Computed variants of a minibinder against a PA2169 family four-helix-bundle protein from Gilvimarinus

Target, PA2169 family four-helix-bundle protein: MFVTHEKIAVEFLLDDLNDLVRSHCDLIATYEDAQKQVRSSQLQELLDQLRLDHRVNIKLLGQLVADHGGELNASPDSGQLPQKMRVIFGSLLSDGAVIRAVHNAEAKLLQEYTRALNNLTYIPGLEAVLESNRLATQRRQGRLQIAISLDD
Starting binder, 72 residues: VELELTALDREFLSAMFYPALDDGRYREYARQRIRDYLRARFRDAPEADVDARTDRVFDALLEAYEEYRRRR

The two are predicted to dock like this:
């Protein structure tokens, strides 16, 4: 009975969790494009590290779903990337403009996690995973803000 | 104070640790993500207790990963 209730709750959450995963996939693509655009090797390294963190966020969401008998439909390794959160860069942007655009995309993702945490369903592990990912998103935003400030 | 981890906590911590170790910048990154998880899990715990538990979890996972690699 307890396991059956958890499986039903996870199924109701699957669309929301898949939306979060798709947002992370869009950010990964944005980071890949930003890394090609920026000229500073220090910014390239920062962007690469933050891109890795998005893969970790996805891994936690996937583990949560798997522990409760479900599976996610989105993958960072697929060639299919939703356009919801992806930023398209022009070839004439400065490094600062690129970093600011990535920072804004992270702010939108932070809002998505905040909304998800305000609408929690009782499932073991859900709050901890969502809050851990929110803290990671907040940290990525902070590191980008520092990079913006140092370019001034 | 000792912060108690469930089997579910250990599964999540293991799941995040492996990708970070494959990238070569793994120690700083993996430690930070473990800390983020423990802060989320133990909101009311003092930061020093979370930090100490983070160090023990990180060391245990790194040791297990290196043991795994030696036995391949």

The site lay mainly on two target helices, one contributing residues from Glu45 to Asp67 and the other from Glu127 to Arg143, with Pro124 and Gly125 in a loop beside them. It mixed nonpolar side chains (Leu52, Val56, Leu60, Leu64, Val129) with acidic ones (Glu45, Asp53, Asp67, Glu127) and basic ones (Lys59, Arg139).

The starting binder met this surface with two helices. On helix 1, Leu8, Phe12, Ala15, Met16 and Pro19 lay against the target, while Glu11 sat near the like-charged Asp67. On helix 2, Tyr29, Arg33, Asp36, Tyr37 and Ala40 made the contacts. In loops, Arg25 and Arg43 formed salt bridges with target acids.

All structures and outcomes here are computer predictions; nothing was measured. Each variant was built from the current lead, and replaced it only if predicted to be better.

1. Variant E11L/Y37W changed one residue on each binder helix and was much less likely to bind, by the model. Glu11 had sat near target Asp67, and Tyr37 had rested against target Ala128 and Ser132. Neither new side chain was placed reliably. The larger Trp may have crowded the spot beside Ala128, but the swaps were not separated. The starting design remained the current lead.

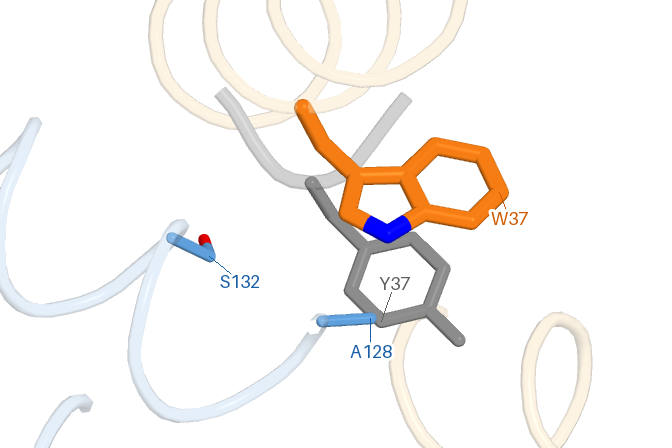
Close-up of Y37W, with the old side chain in gray, the new one in orange and target residues Ala128 and Ser132 in blue. Here and below, any dashes link polar atoms that lie close in one sampled model; the discussion ignores those that don't recur across predictions.

2. Variant R43K, a swap in a binder loop, was predicted to leave the stability of the complex essentially unchanged. Arg43 had formed a salt bridge with target Glu127, and Lys43 formed one too. The likely reason is that both side chains carry a positive charge. The swap was not carried forward.

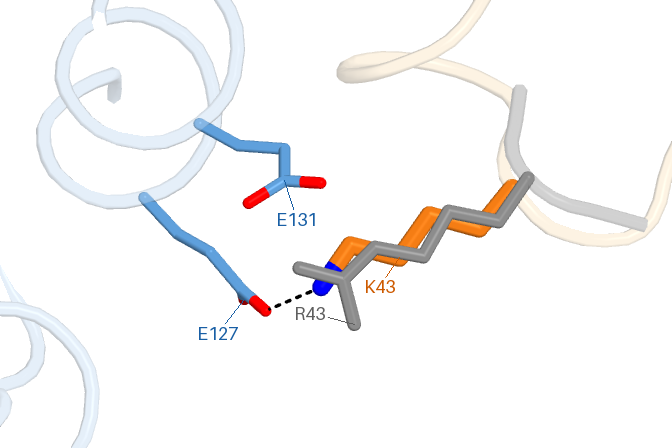
Close-up of R43K near target residues Glu127 and Glu131.

3. Variant L8V/R33Y was predicted to destabilize the complex strongly. Leu8, on helix 1, had touched target Asp67 and Pro124. Arg33, on helix 2, had paired with Asp53, hydrogen-bonded to Asn57, Ser132 and Asn133, and lain against Ala136. The new contacts could not be modelled with confidence. Tyr has no positive charge to replace Arg in the salt bridge, which may have contributed, though L8V could also have mattered. The lead did not change.

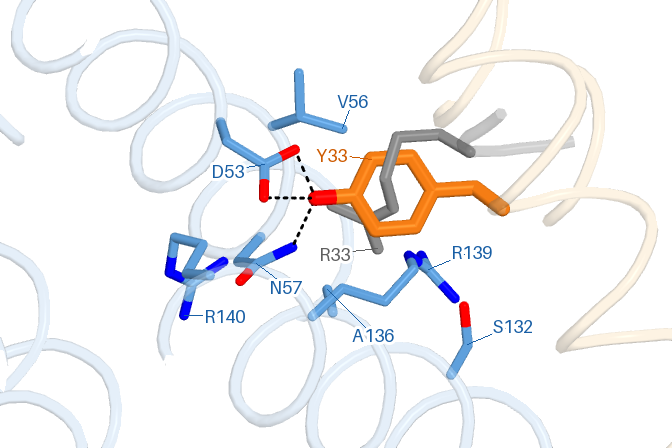
Close-up of R33Y, with target residues including Asp53, Asn57, Ser132 and Ala136.

4. Variant F12I/R33M was again much less likely to bind, by the model. Phe12, on helix 1, had filled a patch formed by target Leu60, Gln63, Leu64 and Val129; Arg33 had its salt bridge and hydrogen bonds as before. No dependable arrangement emerged for either replacement. Ile lacks the aromatic ring and Met lacks the charge, so either loss could have played a part. The starting design was kept.

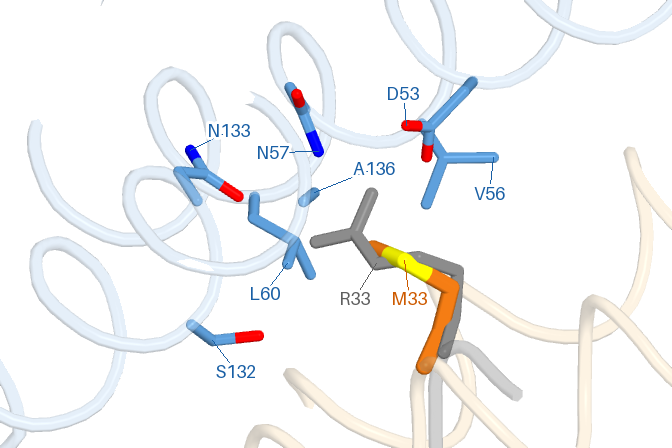
Close-up of R33M, with target residues including Asp53, Asn57, Ser132 and Asn133.

5. Variant E11Q/R33K was also predicted to be far less stable in complex with the target. Gln11 removed the negative charge near target Asp67, while Lys33 kept the positive charge opposite Asp53. The predicted contacts of both were unreliable. Lys can form fewer hydrogen bonds than Arg, which may have left target Asn57, Ser132 and Asn133 poorly served, but E11Q was not tested apart from it. Neither swap was retained.

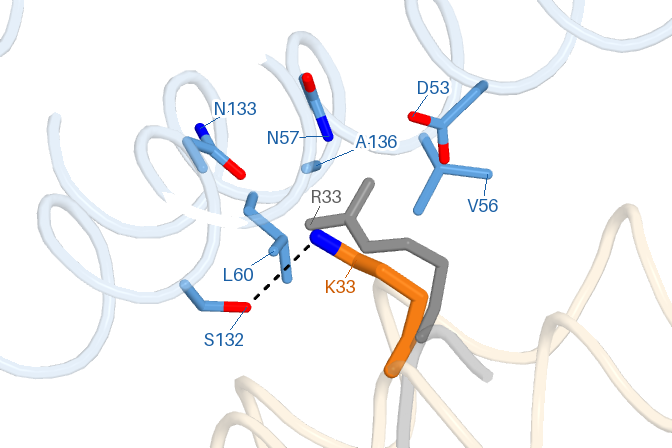
Close-up of R33K, with target residues including Asp53, Asn57, Ser132 and Asn133.

6. Variant P19A, a single swap on helix 1, was more likely to bind, by the model, and became the current lead. Both Pro19 and Ala19 touched target Lys59. Elsewhere, binder Arg41 gained contact with Ala128, while Leu8 lost Pro124, Phe12 lost Leu60, and Arg25 lost its salt bridge with Glu45. These contacts do not explain the gain. One inference is that Ala suits a helix better than Pro.

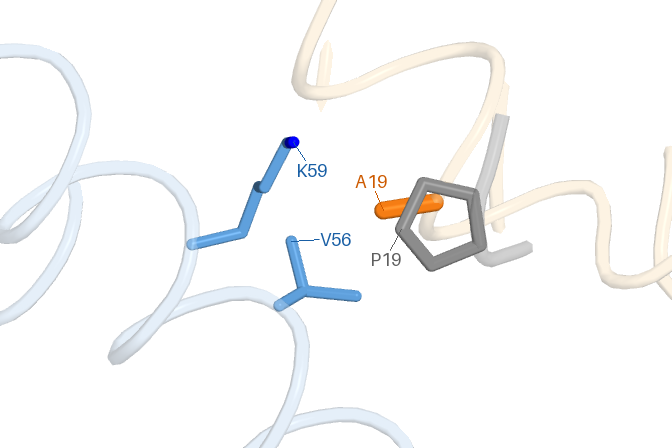
Close-up of P19A near target residues Val56 and Lys59.

7. Variant Y29M/R33H, two swaps on helix 2, was predicted to stabilize the complex and became the current lead. Tyr29 had touched target Leu52, Asp53 and Val56 and hydrogen-bonded to Asp53; Met29 kept only the contacts with Leu52 and Asp53. His33 gave up Arg33's salt bridge but hydrogen-bonded to Asp53 and lay against Val56. On helix 1, Leu8 regained Pro124, Phe12 regained Leu60, and Ala15 reached Gln63, while Arg41 lost Ala128. The broader helix 1 contact may have helped; the pair shares the credit.

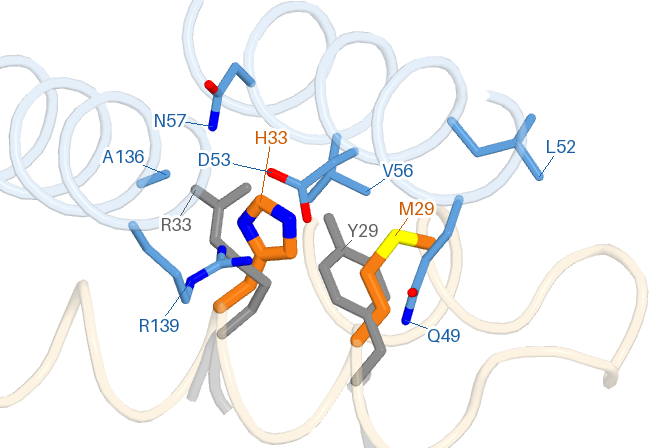
Close-up of R33H and Y29M, with target residues including Leu52, Asp53 and Val56.

8. Variant L38V, on helix 2, was predicted to make no real difference to binding. Neither Leu38 nor Val38 had a steady contact with the target, so there was no interaction to gain or lose. This probably accounts for the result. Leu38 stayed in the current lead.

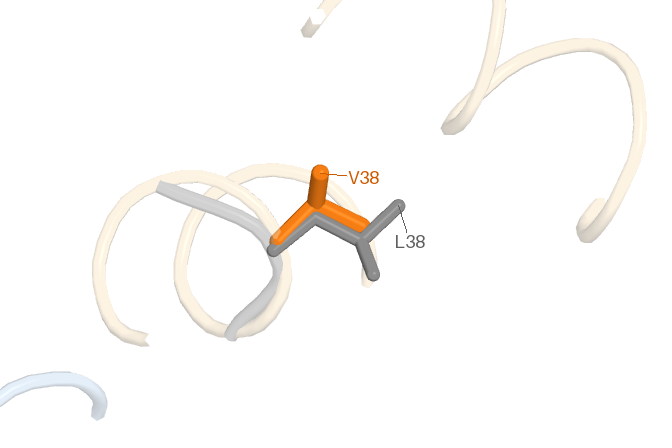
Close-up of L38V, where no target residue is close enough to be drawn.

9. Variant A15P/M29P placed a proline in each binder helix and was predicted to destabilize the complex severely. Ala15 had touched target Lys59 and Gln63, and Met29 had touched Leu52 and Asp53. Afterward, neither position had a trustworthy set of contacts. Pro fits poorly within a helix, so one or both swaps may have disturbed the binder's shape. The lead was unchanged.

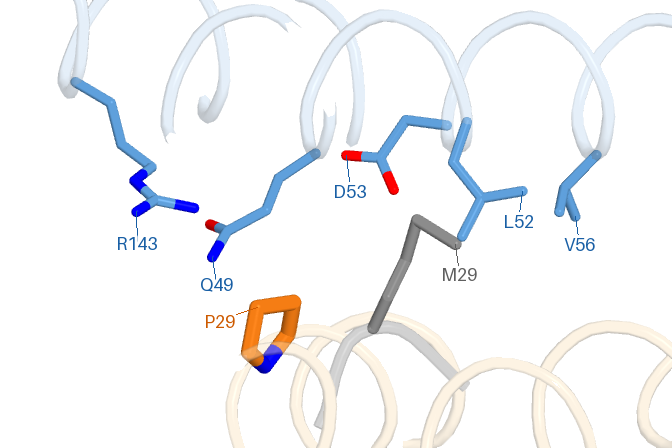
Close-up of M29P, with target residues including Gln49, Leu52 and Asp53.

10. Variant F12Y, on helix 1, was about as likely to bind as the current lead, by the model. Tyr12 touched the same target residues as Phe12: Leu60, Gln63, Leu64 and Val129. Retaining an aromatic ring probably preserved the fit, and the added hydroxyl brought no predicted benefit. Phe12 was kept.

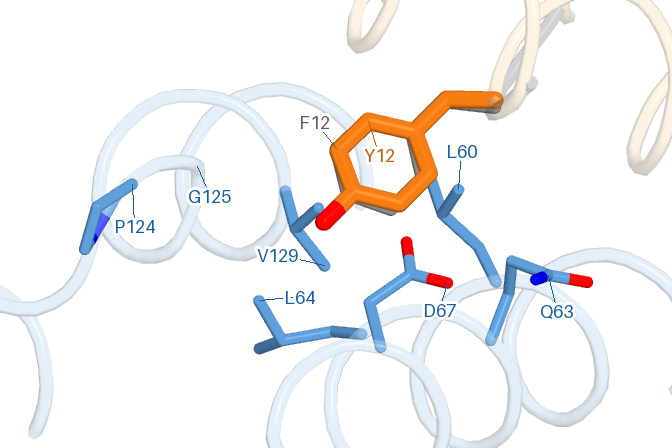
Close-up of F12Y, with target residues including Leu60, Gln63, Leu64 and Val129.

11. Variant E11R/A15D, with both swaps on helix 1, was predicted to be neither more nor less stable in complex. Arg11 replaced a like-charge approach to target Asp67 with a salt bridge, and Asp15 still touched Lys59 and Gln63. However, Leu8 lost Asp67 and Met16 lost Val56. Those losses may have offset the improved charge match, though the separate effects are unknown. Neither swap was adopted.

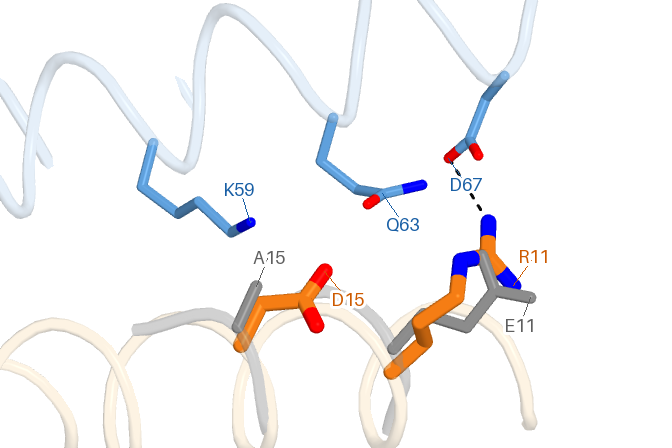
Close-up of A15D and E11R near target residues Lys59, Gln63 and Asp67.

12. Variant L8I, near the start of helix 1, had little predicted effect on binding. Leu8 had touched target Asp67 and Pro124, whereas Ile8 held no steady contact. The similar outcome suggests that those contacts added little to the prediction. Leu8 remained.

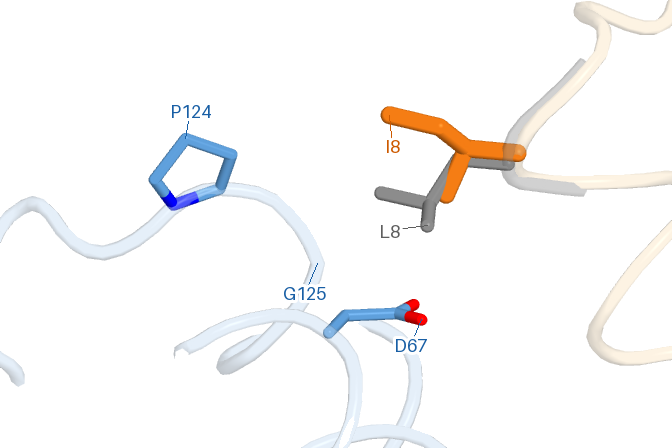
Close-up of L8I near target residues Asp67, Pro124 and Gly125.

13. Variant F12T/Y37Q was much less likely to bind, by the model. Phe12 had covered target Leu60, Gln63, Leu64 and Val129; Tyr37 had rested on Ala128 and Ser132, with its backbone hydrogen-bonded to Ser132. The replacements had no reliably predicted contacts. Both swaps exchanged an aromatic ring for a smaller or more polar side chain, a plausible cause, but the pair does not show which mattered more. The current lead stood.

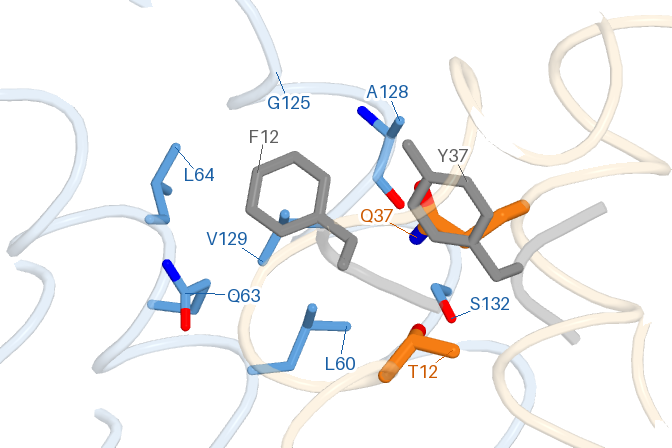
F12T and Y37Q laid onto the earlier design's pose, with target residues including Leu60, Leu64, Ala128 and Ser132.

14. Variant H33Q/R43K was predicted to weaken the complex greatly. His33 had engaged target Asp53 and Val56; Gln33 instead hydrogen-bonded to Asn57, Ser132 and Asn133. Lys43 kept the salt bridge with Glu127 but lost contact with Glu131. Leu8, Phe12 and Ala15 also lost contacts, while Tyr37 gained Val129. Since R43K alone had been neutral in the starting design, suspicion falls on H33Q and the lost Asp53 contact, but the background had changed. Neither swap advanced.

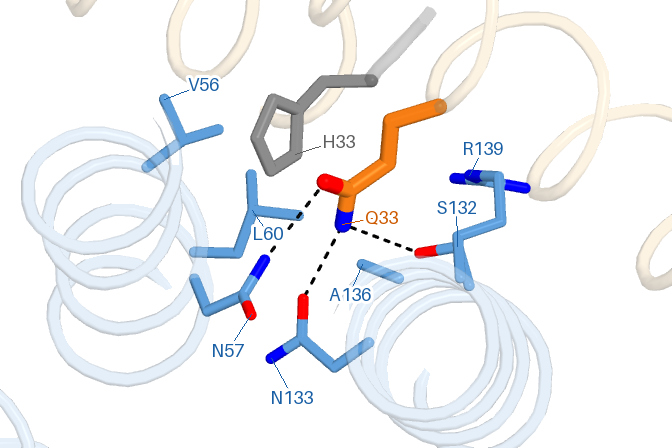
Close-up of H33Q, with target residues including Val56, Asn57, Ser132 and Asn133.

15. Variant Y26F/A40K was far less likely to bind, by the model. Tyr26, in a loop, had hydrogen-bonded to target Glu45 and Asp48 and touched Gln49 and Leu52. Ala40, on helix 2, had sat against Glu131 and Ser132. No firm contacts were predicted for the new residues. Phe lacks the hydroxyl of Tyr, and Lys is much bulkier than Ala; either change may have been harmful. The lead was retained.

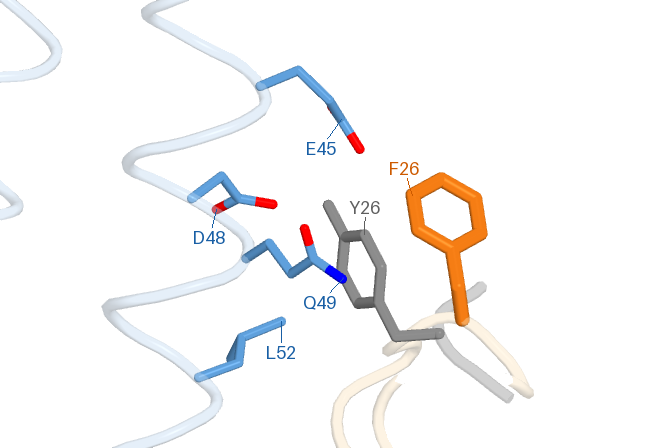
Y26F laid onto the earlier design's pose, near target residues Glu45, Asp48, Gln49 and Leu52.

16. Variant A15F/R25L was predicted to stabilize the complex and became the current lead. Phe15 touched Lys59 and Gln63, as Ala15 had. Leu25 traded Arg25's salt bridge with Asp48 for contacts with Gln49, Leu52 and Asp53. Binder Glu11 gained a hydrogen bond to Gln63, and Asp23 gained salt bridges with Arg55 and Lys59. Contacts from Leu8 to Asp67, Ala19 to Val56 and Tyr26 to Asp48 were lost. Larger nonpolar side chains may have covered the surface better, but the swaps were not isolated.

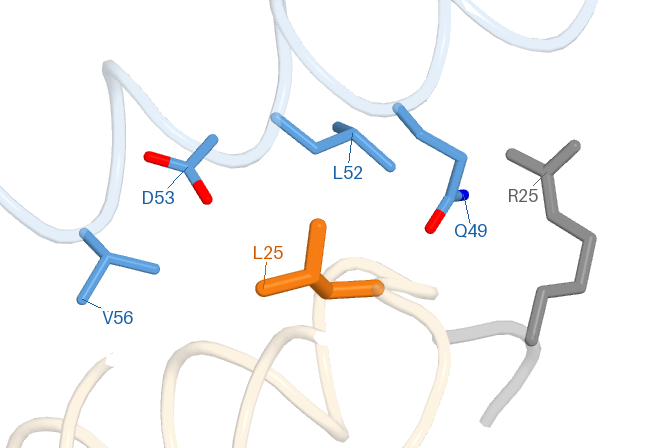
Close-up of R25L, with the old binder laid onto the new pose, near target residues Gln49, Leu52, Asp53 and Val56.

That last variant was the best design overall, and was much more likely to bind than the starting design, by the model. It carried A15F, P19A, R25L, Y29M and R33H.

Final binder: VELELTALDREFLSFMFYAALDDGLYREMARQHIRDYLRARFRDAPEADVDARTDRVFDALLEAYEEYRRRR

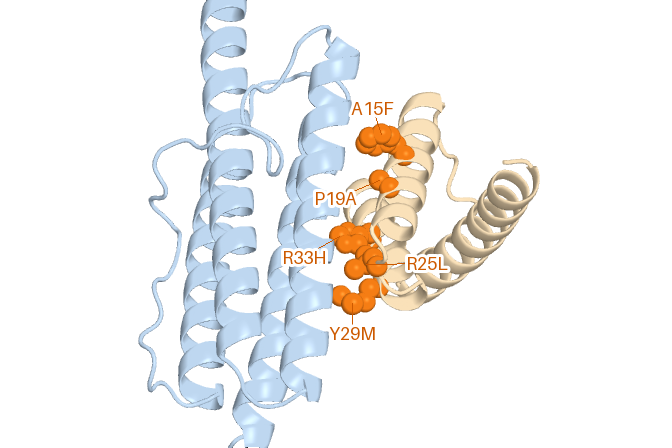
The whole final complex, with the target in pale blue, the binder in pale orange and the side chains that differ from the start as orange spheres.

For this target, the predictions favor an aromatic residue at binder position 12, against Leu60, Gln63, Leu64 and Val129. Phe and Tyr performed alike, while Ile and Thr appeared only in failed pairs. Phe15 and Leu25 are favored as a pair, covering Lys59, Gln63 and the area around Leu52. Ala is preferred to Pro at position 19, and prolines at 15 and 29 are best avoided together.

On helix 2, Met29 with His33 is the favored combination near Asp53. Tyr, Met, Lys and Gln at position 33 all occurred in failed pairs, so none can be judged alone. Tyr37, beside Ala128 and Ser132, is best kept, as is small Ala40, although their replacements were also tested only in pairs. The same caution applies to Tyr26, whose hydroxyl can serve Glu45.

A positive charge at position 43 suits Glu127, whether from Arg or Lys. Position 8 tolerated Ile, and position 38 tolerated Val. Near Asp67, Arg11 formed a salt bridge without a predicted net gain when paired with A15D, so a better local charge match should not be assumed to improve the whole complex.